# Swapping side chains on a minibinder for a PepSY-like protein

The target, a putative beta-lactamase-inhibitor-like, PepSY-like domain-containing protein from Cytophagales (possibly one domain of it): MKTVRFVLSGLLIWGLTACDQEKNVTPEALPQNAQNFIRTHFPQETILQVVKERDGLTTGFDVILSNGFDLDFTKSGECTQVDGKDQAIPDAVINPEKIRTYVQTNFSQQTIVSWEKNENDRDRYSIELSNGLDLNFDKNGDFLRVDD

The starting binder, 78 residues long: DPPDDDDEDEFLIWLLETLIAQIKFQLEILERMYKIIKKAGSSERVRFFRKRLRRIIQFLYRILKALKRMLRIVRRRQ

The two are predicted to dock like this:
Amino acid sequence: MKTVRFVLSGLLIWGLTACDQEKNVTPEALPQNAQNFIRTHFPQETILQVVKERDGLTTGFDVILSNGFDLDFTKSGECTQVDGKDQAIPDAVINPEKIRTYVQTNFSQQTIVSWEKNENDRDRYSIELSNGLDLNFDKNGDFLRVDD
Amino acid sequence: DPPDDDDEDEFLIWLLETLIAQIKFQLEILERMYKIIKKAGSSERVRFFRKRLRRIIQFLYRILKALKRMLRIVRRRQ
């Protein structure tokens, strides 16, 4: 089955190159709930850039804020990533709450600098701590492991 | 000649199991690449490639979920 694997791999690579359509859009192009999310959690920031992405079978939005934070939203406006780079991100964007509690209890000297929601059935949530550790959590917010 | 219902279901089960295995294999590779790229830096080209890869992984998980649902349906007819 090596030929089938090469064909599937070639299709994925080709899909990466063929479906790459990005365009800058105005903040008003964001779904209303995404705009509300930004206003609620980042009231001191302005939106520097909104990129609407078409990667073939999905569309989504990538937002850069004035503090350099990088946010991902689905087509429906659900936030799926908050990347603060080296800066702590607001507690209220880190869900479910059990993730925050786990970090406060077990990594009390660290802040959370990145959060993402994954499609992976096992590792539904991943965070990055200020010391560079990546933590993974299941769909219920229960801790699974630290990744190197 | 078309196979009877049991033969068709056996072929469908084999096909779905094969596709699921292939997609799981690709996802394993792509998720490892994503972790590497996520730590590689913050240049705009790296960020672009990381975001595109994340979208492909999301798509493949949706396909995998649909295939697993179809497999359950076919197995219940057994």

The site was largely acidic. The binder's second helix faced target strands carrying Glu53, Asp62, Asp70 and Asp72, and reached a loop bearing Glu119 and Asn120. Its first helix met the target's Ser9, Glu116 and Asp147.

Every structure here was computed, and every effect on binding was a prediction model's verdict on the interface, not a measurement. A script chose the swaps, each time editing the best binder so far, called the working design.

## Helix 2 and the acidic strands

Per the model, Arg47→Lys probably impaired recognition of the target. This helix 2 arginine had rested against the target's Ile64, near the like-charged Lys85. Lysine kept the positive charge, but the variant could not be placed reliably, and the contacts did not reveal why.

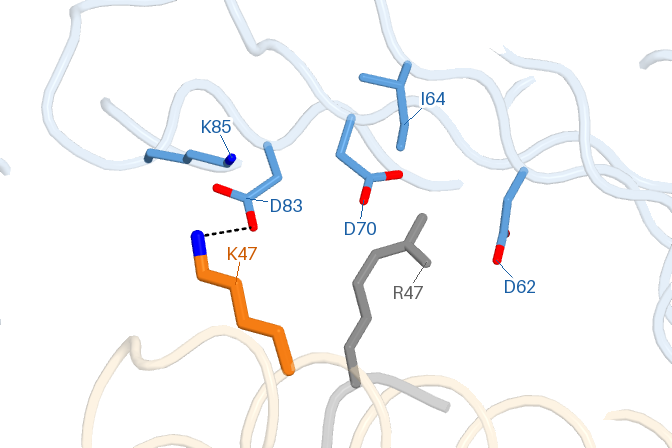
Arg47→Lys near the target's Ile64, Asp70 and Lys85, with the old side chain gray, the new one orange and target residues blue. Each close-up shows one of several predicted models, with close polar atoms joined by dashes; the description keeps to bonds found in a majority of the models.

Benchmarked against the working design, Arg62→Lys ranked equally for predicted binding. Farther along helix 2, the arginine had only grazed the target's Leu57 and Thr58, and lysine only grazed Glu119. There was apparently little to lose in this pose. Arginine stayed.

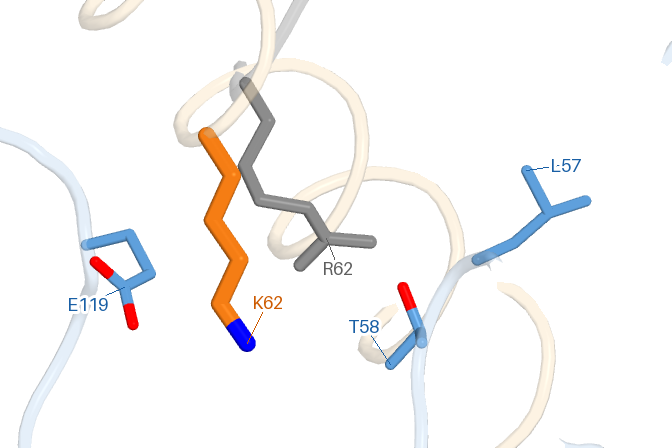
Arg62→Lys with the target's Leu57, Thr58 and Glu119.

With Leu30→Asn/Lys51→Trp/Arg55→Asn/Tyr61→Leu included, the binder was expected to fall far short of the working design. On helix 2, Lys51 had formed salt bridges with the target's Asp62, Asp70 and Asp72, Arg55 had paired with Glu53, and Tyr61 had hydrogen-bonded to Asn120. Leu30, on helix 1, had hardly been involved. No dependable pose emerged. Removing positive charges from an acidic site was a plausible cause, though no swap could be singled out.

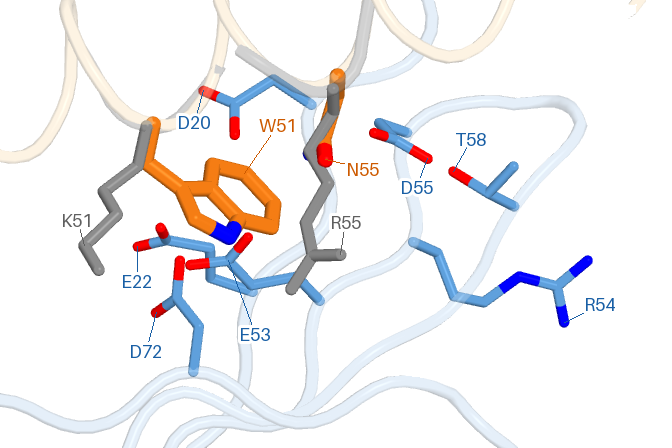
Lys51→Trp/Arg55→Asn laid onto the earlier design's pose, near the target's Glu53, Asp55 and Asp72.

The model suggested that Arg52→Tyr/Leu60→Phe/Tyr61→Gln, all in helix 2, severely impaired recognition. Arg52 had only brushed the target around Asp20, and Leu60 had made no lasting contact. Tyr61 had laid its ring against the target's Glu119 and Asn120, which glutamine could not imitate. That made it a suspect, but the variant's placement was too uncertain to tell.

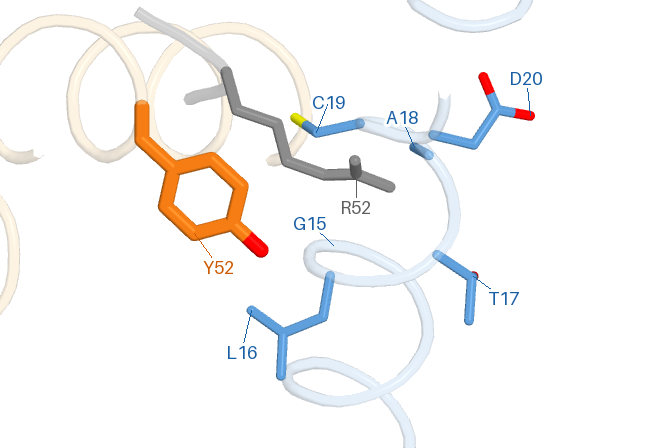
Arg52→Tyr beside the target's Ala18, Cys19 and Asp20.

Set against the working design, Gln22→Met/Leu30→Ile/Arg50→Tyr/Arg55→Pro ranked far lower for predicted binding. The helix 1 positions had been marginal, whereas Arg50 and Arg55 on helix 2 had paired with the target's Asp70 and Glu53. Neither replacement was charged, and proline also tends to break helices. The model found no convincing complex, and the starting sequence remained the working design.

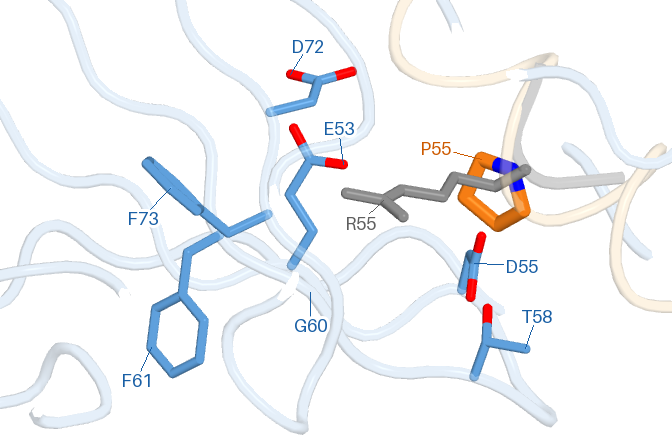
Arg55→Pro laid onto the earlier design's pose, near the target's Glu53, Asp55 and Asp72.

## Around the target's Ser9, Lys85 and Glu119

Carrying Gln26→Glu, the binder was predicted to track the working design closely. Both side chains hydrogen-bonded from helix 1 to the target's Ser9. Glutamate is shaped much like glutamine and can also accept a bond from a hydroxyl, which may explain the tie. The swap was not kept.

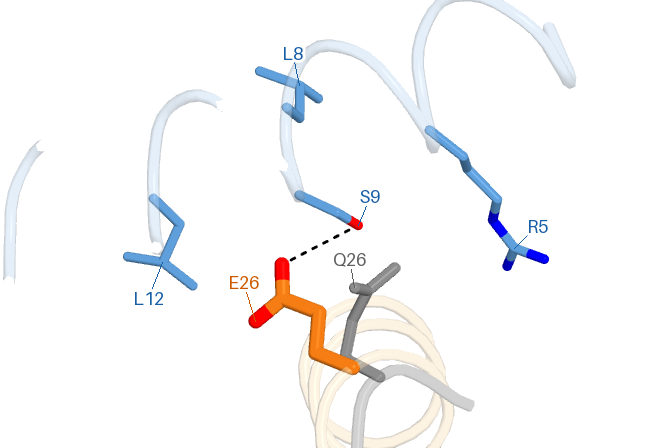
Gln26→Glu with the target's Arg5, Ser9 and Leu12.

Per the model, Thr18→Ser/Arg47→Tyr/Lys65→Arg probably enhanced recognition. Tyr47 hydrogen-bonded to the target's Asp70 and Asp83 and leaned on Lys85, without the old arginine's charge repulsion. Also on helix 2, Arg65 reached the target's Glu119 for a salt bridge that lysine had not made. Position 18, on helix 1, had no regular partner before or after. Either helix 2 swap could have helped, and all three entered the working design.

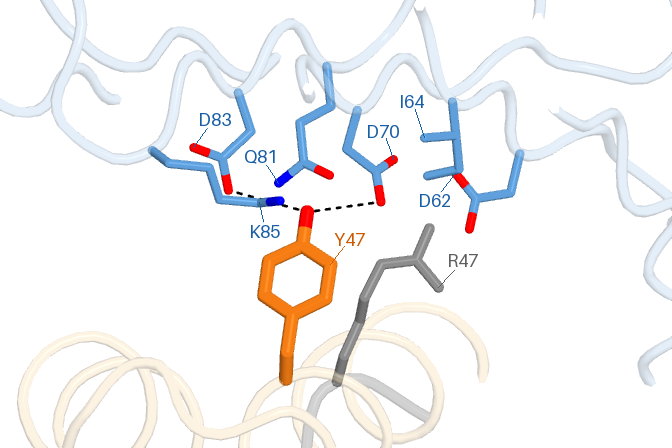
Arg47→Tyr with the target's Asp70, Asp83 and Lys85.

## The patch between the target's Asp72 and Glu116

Benchmarked against this new working design, Arg54→Trp ranked lower for predicted binding. In the middle of helix 2, arginine had formed salt bridges with the target's Asp72 and Glu116. Tryptophan covered the same patch and hydrogen-bonded to Glu116 and Asn118, but carried no charge. The pose moved, and the binder's Tyr34 and Lys38 lost contacts with Glu116. The ring's new contacts apparently did not make up for these losses.

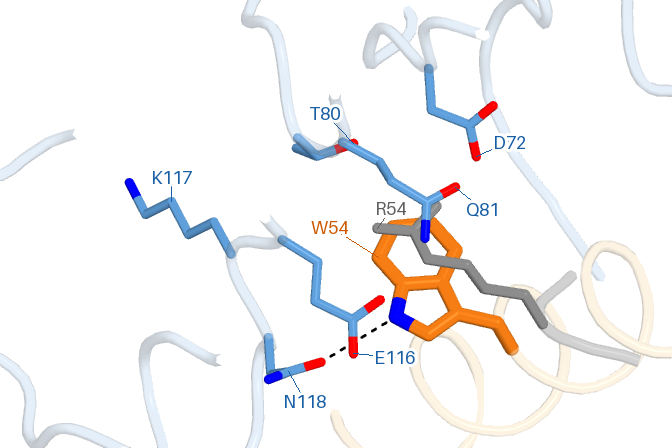
Arg54→Trp among the target's Asp72, Thr80, Gln81 and Glu116.

With Trp14→Glu/Arg54→Trp/Gln58→Asn in place, the binder was expected to keep pace with the working design. Trp54 again traded salt bridges for packing. One turn along the helix, Gln58 had simply touched the target's Glu119, while the shorter Asn58 also hydrogen-bonded to its backbone. Position 14, on helix 1, stayed out of contact. The companion swaps seemed to offset tryptophan's cost, perhaps through that backbone bond, but the working design did not change.

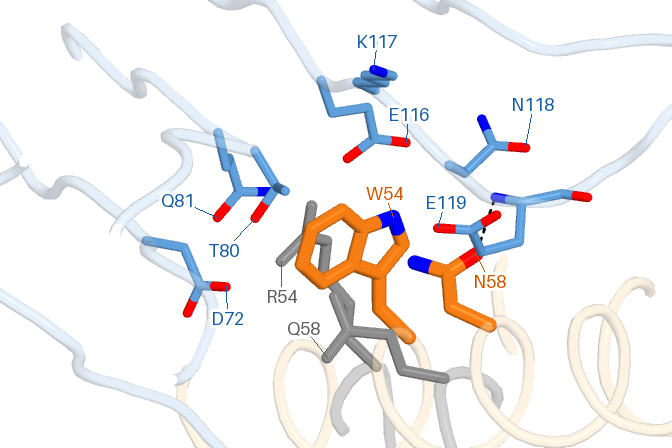
Arg54→Trp/Gln58→Asn with the target's Asp72, Glu116, Asn118 and Glu119.

By the model's account, Ser42→Lys/Arg54→Trp/Ile56→Arg/Gln58→Asn probably enhanced recognition. Trp54 lay over the same patch, and Asn58 again held the backbone of the target's Glu119. In the binder's connecting loop, Lys42 paired with the target's Glu128, where serine had had no partner. On helix 2, Arg56 settled against the target's Leu16 and Thr17, which isoleucine had only skimmed.

The pose shifted, and the binder's Arg50 and Arg55 gained salt bridges to the target's Glu128 and Asp62. Given the previous design, the added positive charges plausibly helped, although neither was tested alone. All four swaps were carried forward.

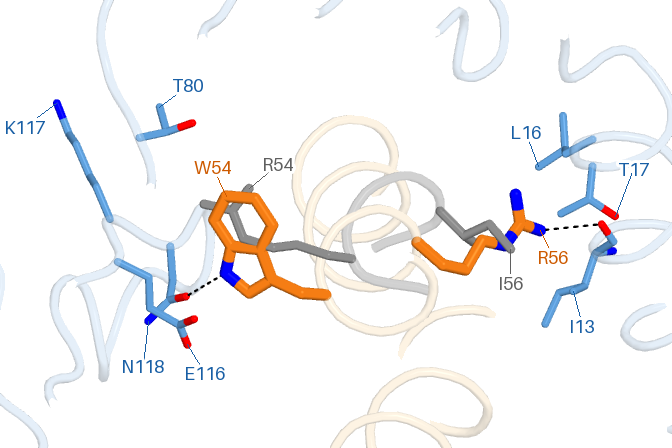
Arg54→Trp/Ile56→Arg with the target's Leu16, Thr17, Thr80, Glu116 and Asn118.

## Helix 2 and the target's loops

Compared with the updated working design, Arg62→Lys ranked far lower for predicted binding. This swap had been harmless earlier, but Arg62 had since formed salt bridges with the target's Asp55 and Glu119 and a hydrogen bond to Thr58. The lysine variant had no trustworthy pose. Arginine's broad guanidinium group can engage several partners at once, so charge alone was probably no longer enough.

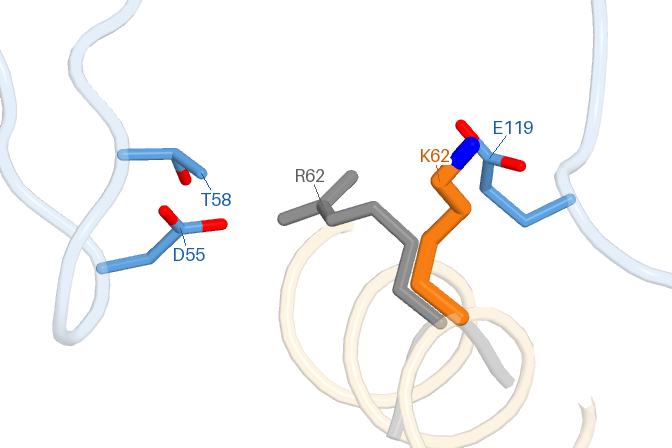
Arg62→Lys laid onto the earlier design's pose, with the target's Asp55, Thr58 and Glu119.

With Gln26→Glu/Arg55→Gly/Asn58→Lys/Leu60→Phe included, the binder was predicted to underperform the working design badly. Arg55 had by then been pairing with the target's Glu53, Asp62 and Asp72. Glycine removed that side chain and may have loosened helix 2. The variant also replaced Asn58, bonded to the target's Glu119 backbone, and Gln26, which touched Ile13, while Leu60 had had no partner. Without a reliable pose, the blame could not be divided.

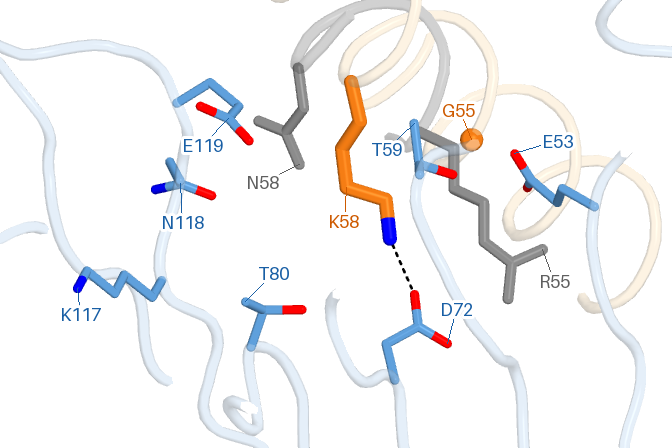
Asn58→Lys/Arg55→Gly near the target's Glu53, Asp72, Asn118 and Glu119.

Per the model, Lys35→Met/Phe59→Leu/Tyr61→Phe/Arg62→Gly probably impaired recognition severely. On helix 1, Met35 still touched the target's Asp147 but could not form lysine's salt bridge. On helix 2, Leu59 lost the ring's contact with the target's Leu16, and Phe61 stayed against Glu119 and Asn120 without tyrosine's hydrogen bond. Gly62 gave up all of arginine's contacts, likely a costly loss, since even lysine had fared badly there.

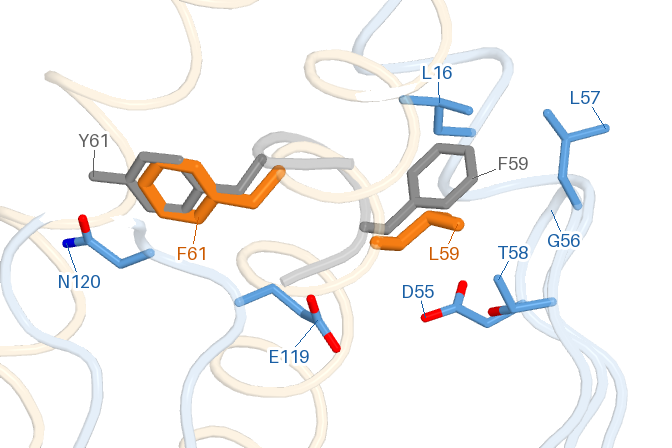
Phe59→Leu/Tyr61→Phe near the target's Leu16, Asp55, Glu119 and Asn120.

## The target's helix and the binder's connecting loop

Benchmarked against the working design, Gln22→Tyr/Lys38→Arg/Arg56→Lys ranked lower for predicted binding. On helix 1, Tyr22 exchanged a hydrogen bond to the target's Ser9 for contact with Ile13, and Arg38 paired with Glu116 as well as Asp134. Lys56 left the target's Leu16 and Thr17, making a backbone hydrogen bond to Asp55 instead. The binder's Arg50 and Arg55 also lost their bridges to the target's Glu128 and Asp62, which may have outweighed the gains.

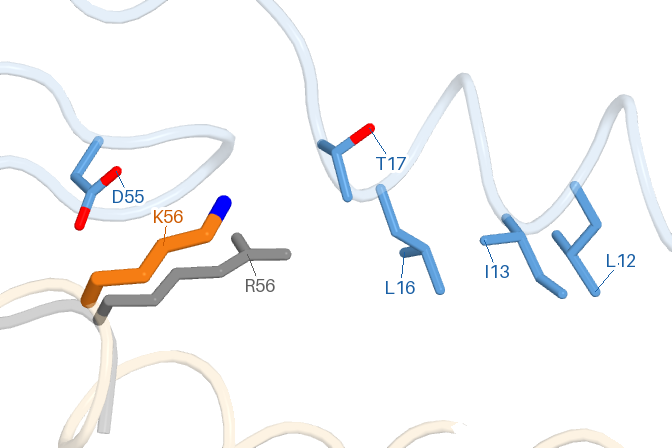
Arg56→Lys with the target's Leu16, Thr17 and Asp55.

With Ser43→Thr included, the binder was expected to outbind the working design. Neither side chain at this loop position engaged the target, so direct contacts did not explain the gain. The binder's Gln22 and Lys38 picked up packing against the target's Ile13 and Asp134, so threonine may have subtly adjusted how the helices sat. It joined the working design.

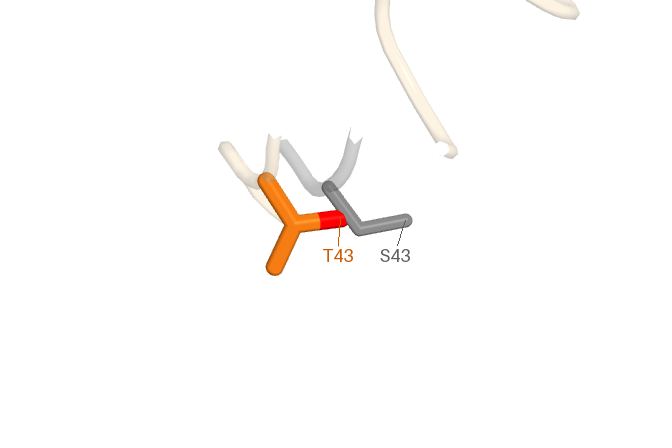
Ser43→Thr, with no target residue close enough to be drawn.

## The target's Asn120, Glu128 and Asp134

The model indicated that Glu31→Arg/Tyr61→Asp/Arg62→Thr greatly impaired recognition. Glu31 on helix 1 and Tyr61 on helix 2 had both hydrogen-bonded to the target's Asn120, and neither replacement did. Asp61 put a negative charge beside the target's Glu119, while Thr62 lost the salt bridge to it. Together, the swaps probably weakened the hold on this loop.

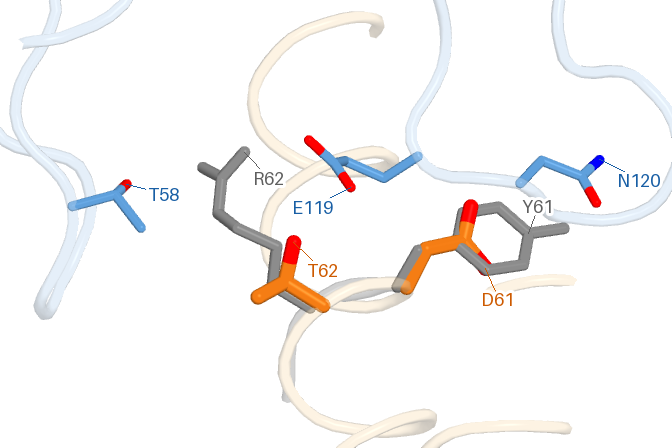
Tyr61→Asp/Arg62→Thr with the target's Thr58, Glu119 and Asn120.

Relative to the working design, Glu17→Gln/Lys38→His/Arg50→Phe ranked far lower for predicted binding. Glu17 and Lys38 on helix 1 had paired with the target's Arg5 and Asp134, and Arg50 on helix 2 with Glu128. Each replacement was neutral or mostly so, and the complex could not be modelled with confidence. The lost salt bridges were a likely cause, though their separate worth was unknown.

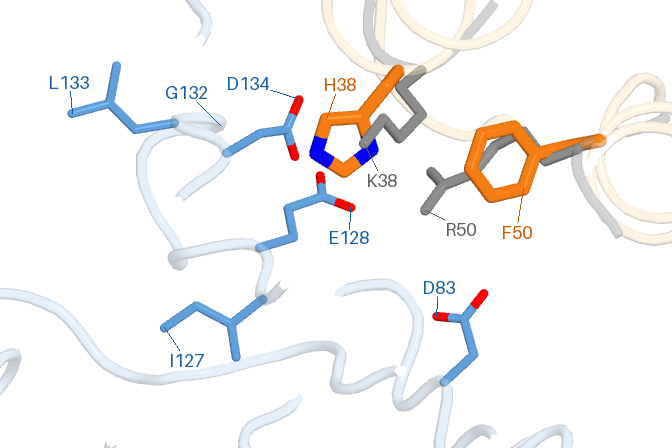
Arg50→Phe/Lys38→His laid onto the earlier design's pose, near the target's Glu128 and Asp134.

## The whole interface

The best design overall carried Thr18→Ser/Ser42→Lys/Ser43→Thr/Arg47→Tyr/Arg54→Trp/Ile56→Arg/Gln58→Asn/Lys65→Arg. It ranked far above the start for predicted binding, with a confidently modelled interface.

Its sequence: DPPDDDDEDEFLIWLLESLIAQIKFQLEILERMYKIIKKAGKTERVYFFRKRLWRRINFLYRILRALKRMLRIVRRRQ

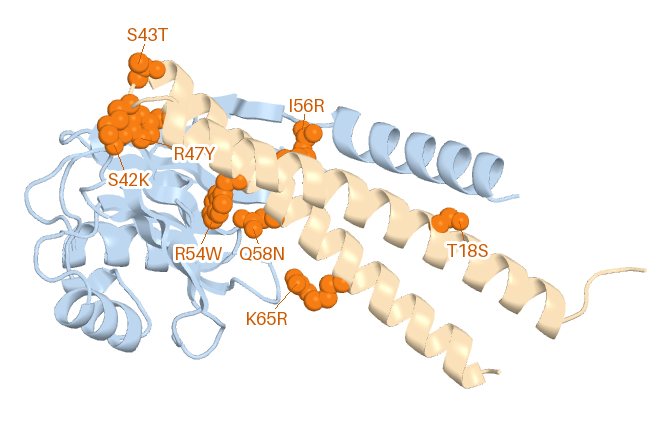
The final complex, with the target pale blue, the binder pale orange and side chains that differ from the start as orange spheres.

## What this target wants from a binder

The predictions favored positive side chains facing the target's acids. The binder's Lys51 met Asp62, Asp70 and Asp72, and its Arg55 met Glu53 and Asp72. Its Lys35, Lys38, Lys42 and Arg50 covered the target's Asp147, Asp134, Asp86 and Glu128, and its Arg56 reached Asp20. The target's Arg5 was instead matched by an acid, Glu17.

At the target's Glu119 and Asn120, the predictions favored hydrogen bonding from Glu31, Asn58 and Tyr61, and salt bridges from Arg62 and Arg65. Aromatic rings suited positions 47, 59 and 61, while Trp54 was favored only alongside other swaps. Threonine was preferred to serine at loop position 43.

The modelled results argued against removing salt-bridging charges in groups, putting proline or glycine in helix 2, or replacing Tyr61, although this evidence came from combined swaps. Single swaps warned against lysine at position 47 and, once Arg62 was fully engaged, against lysine at position 62.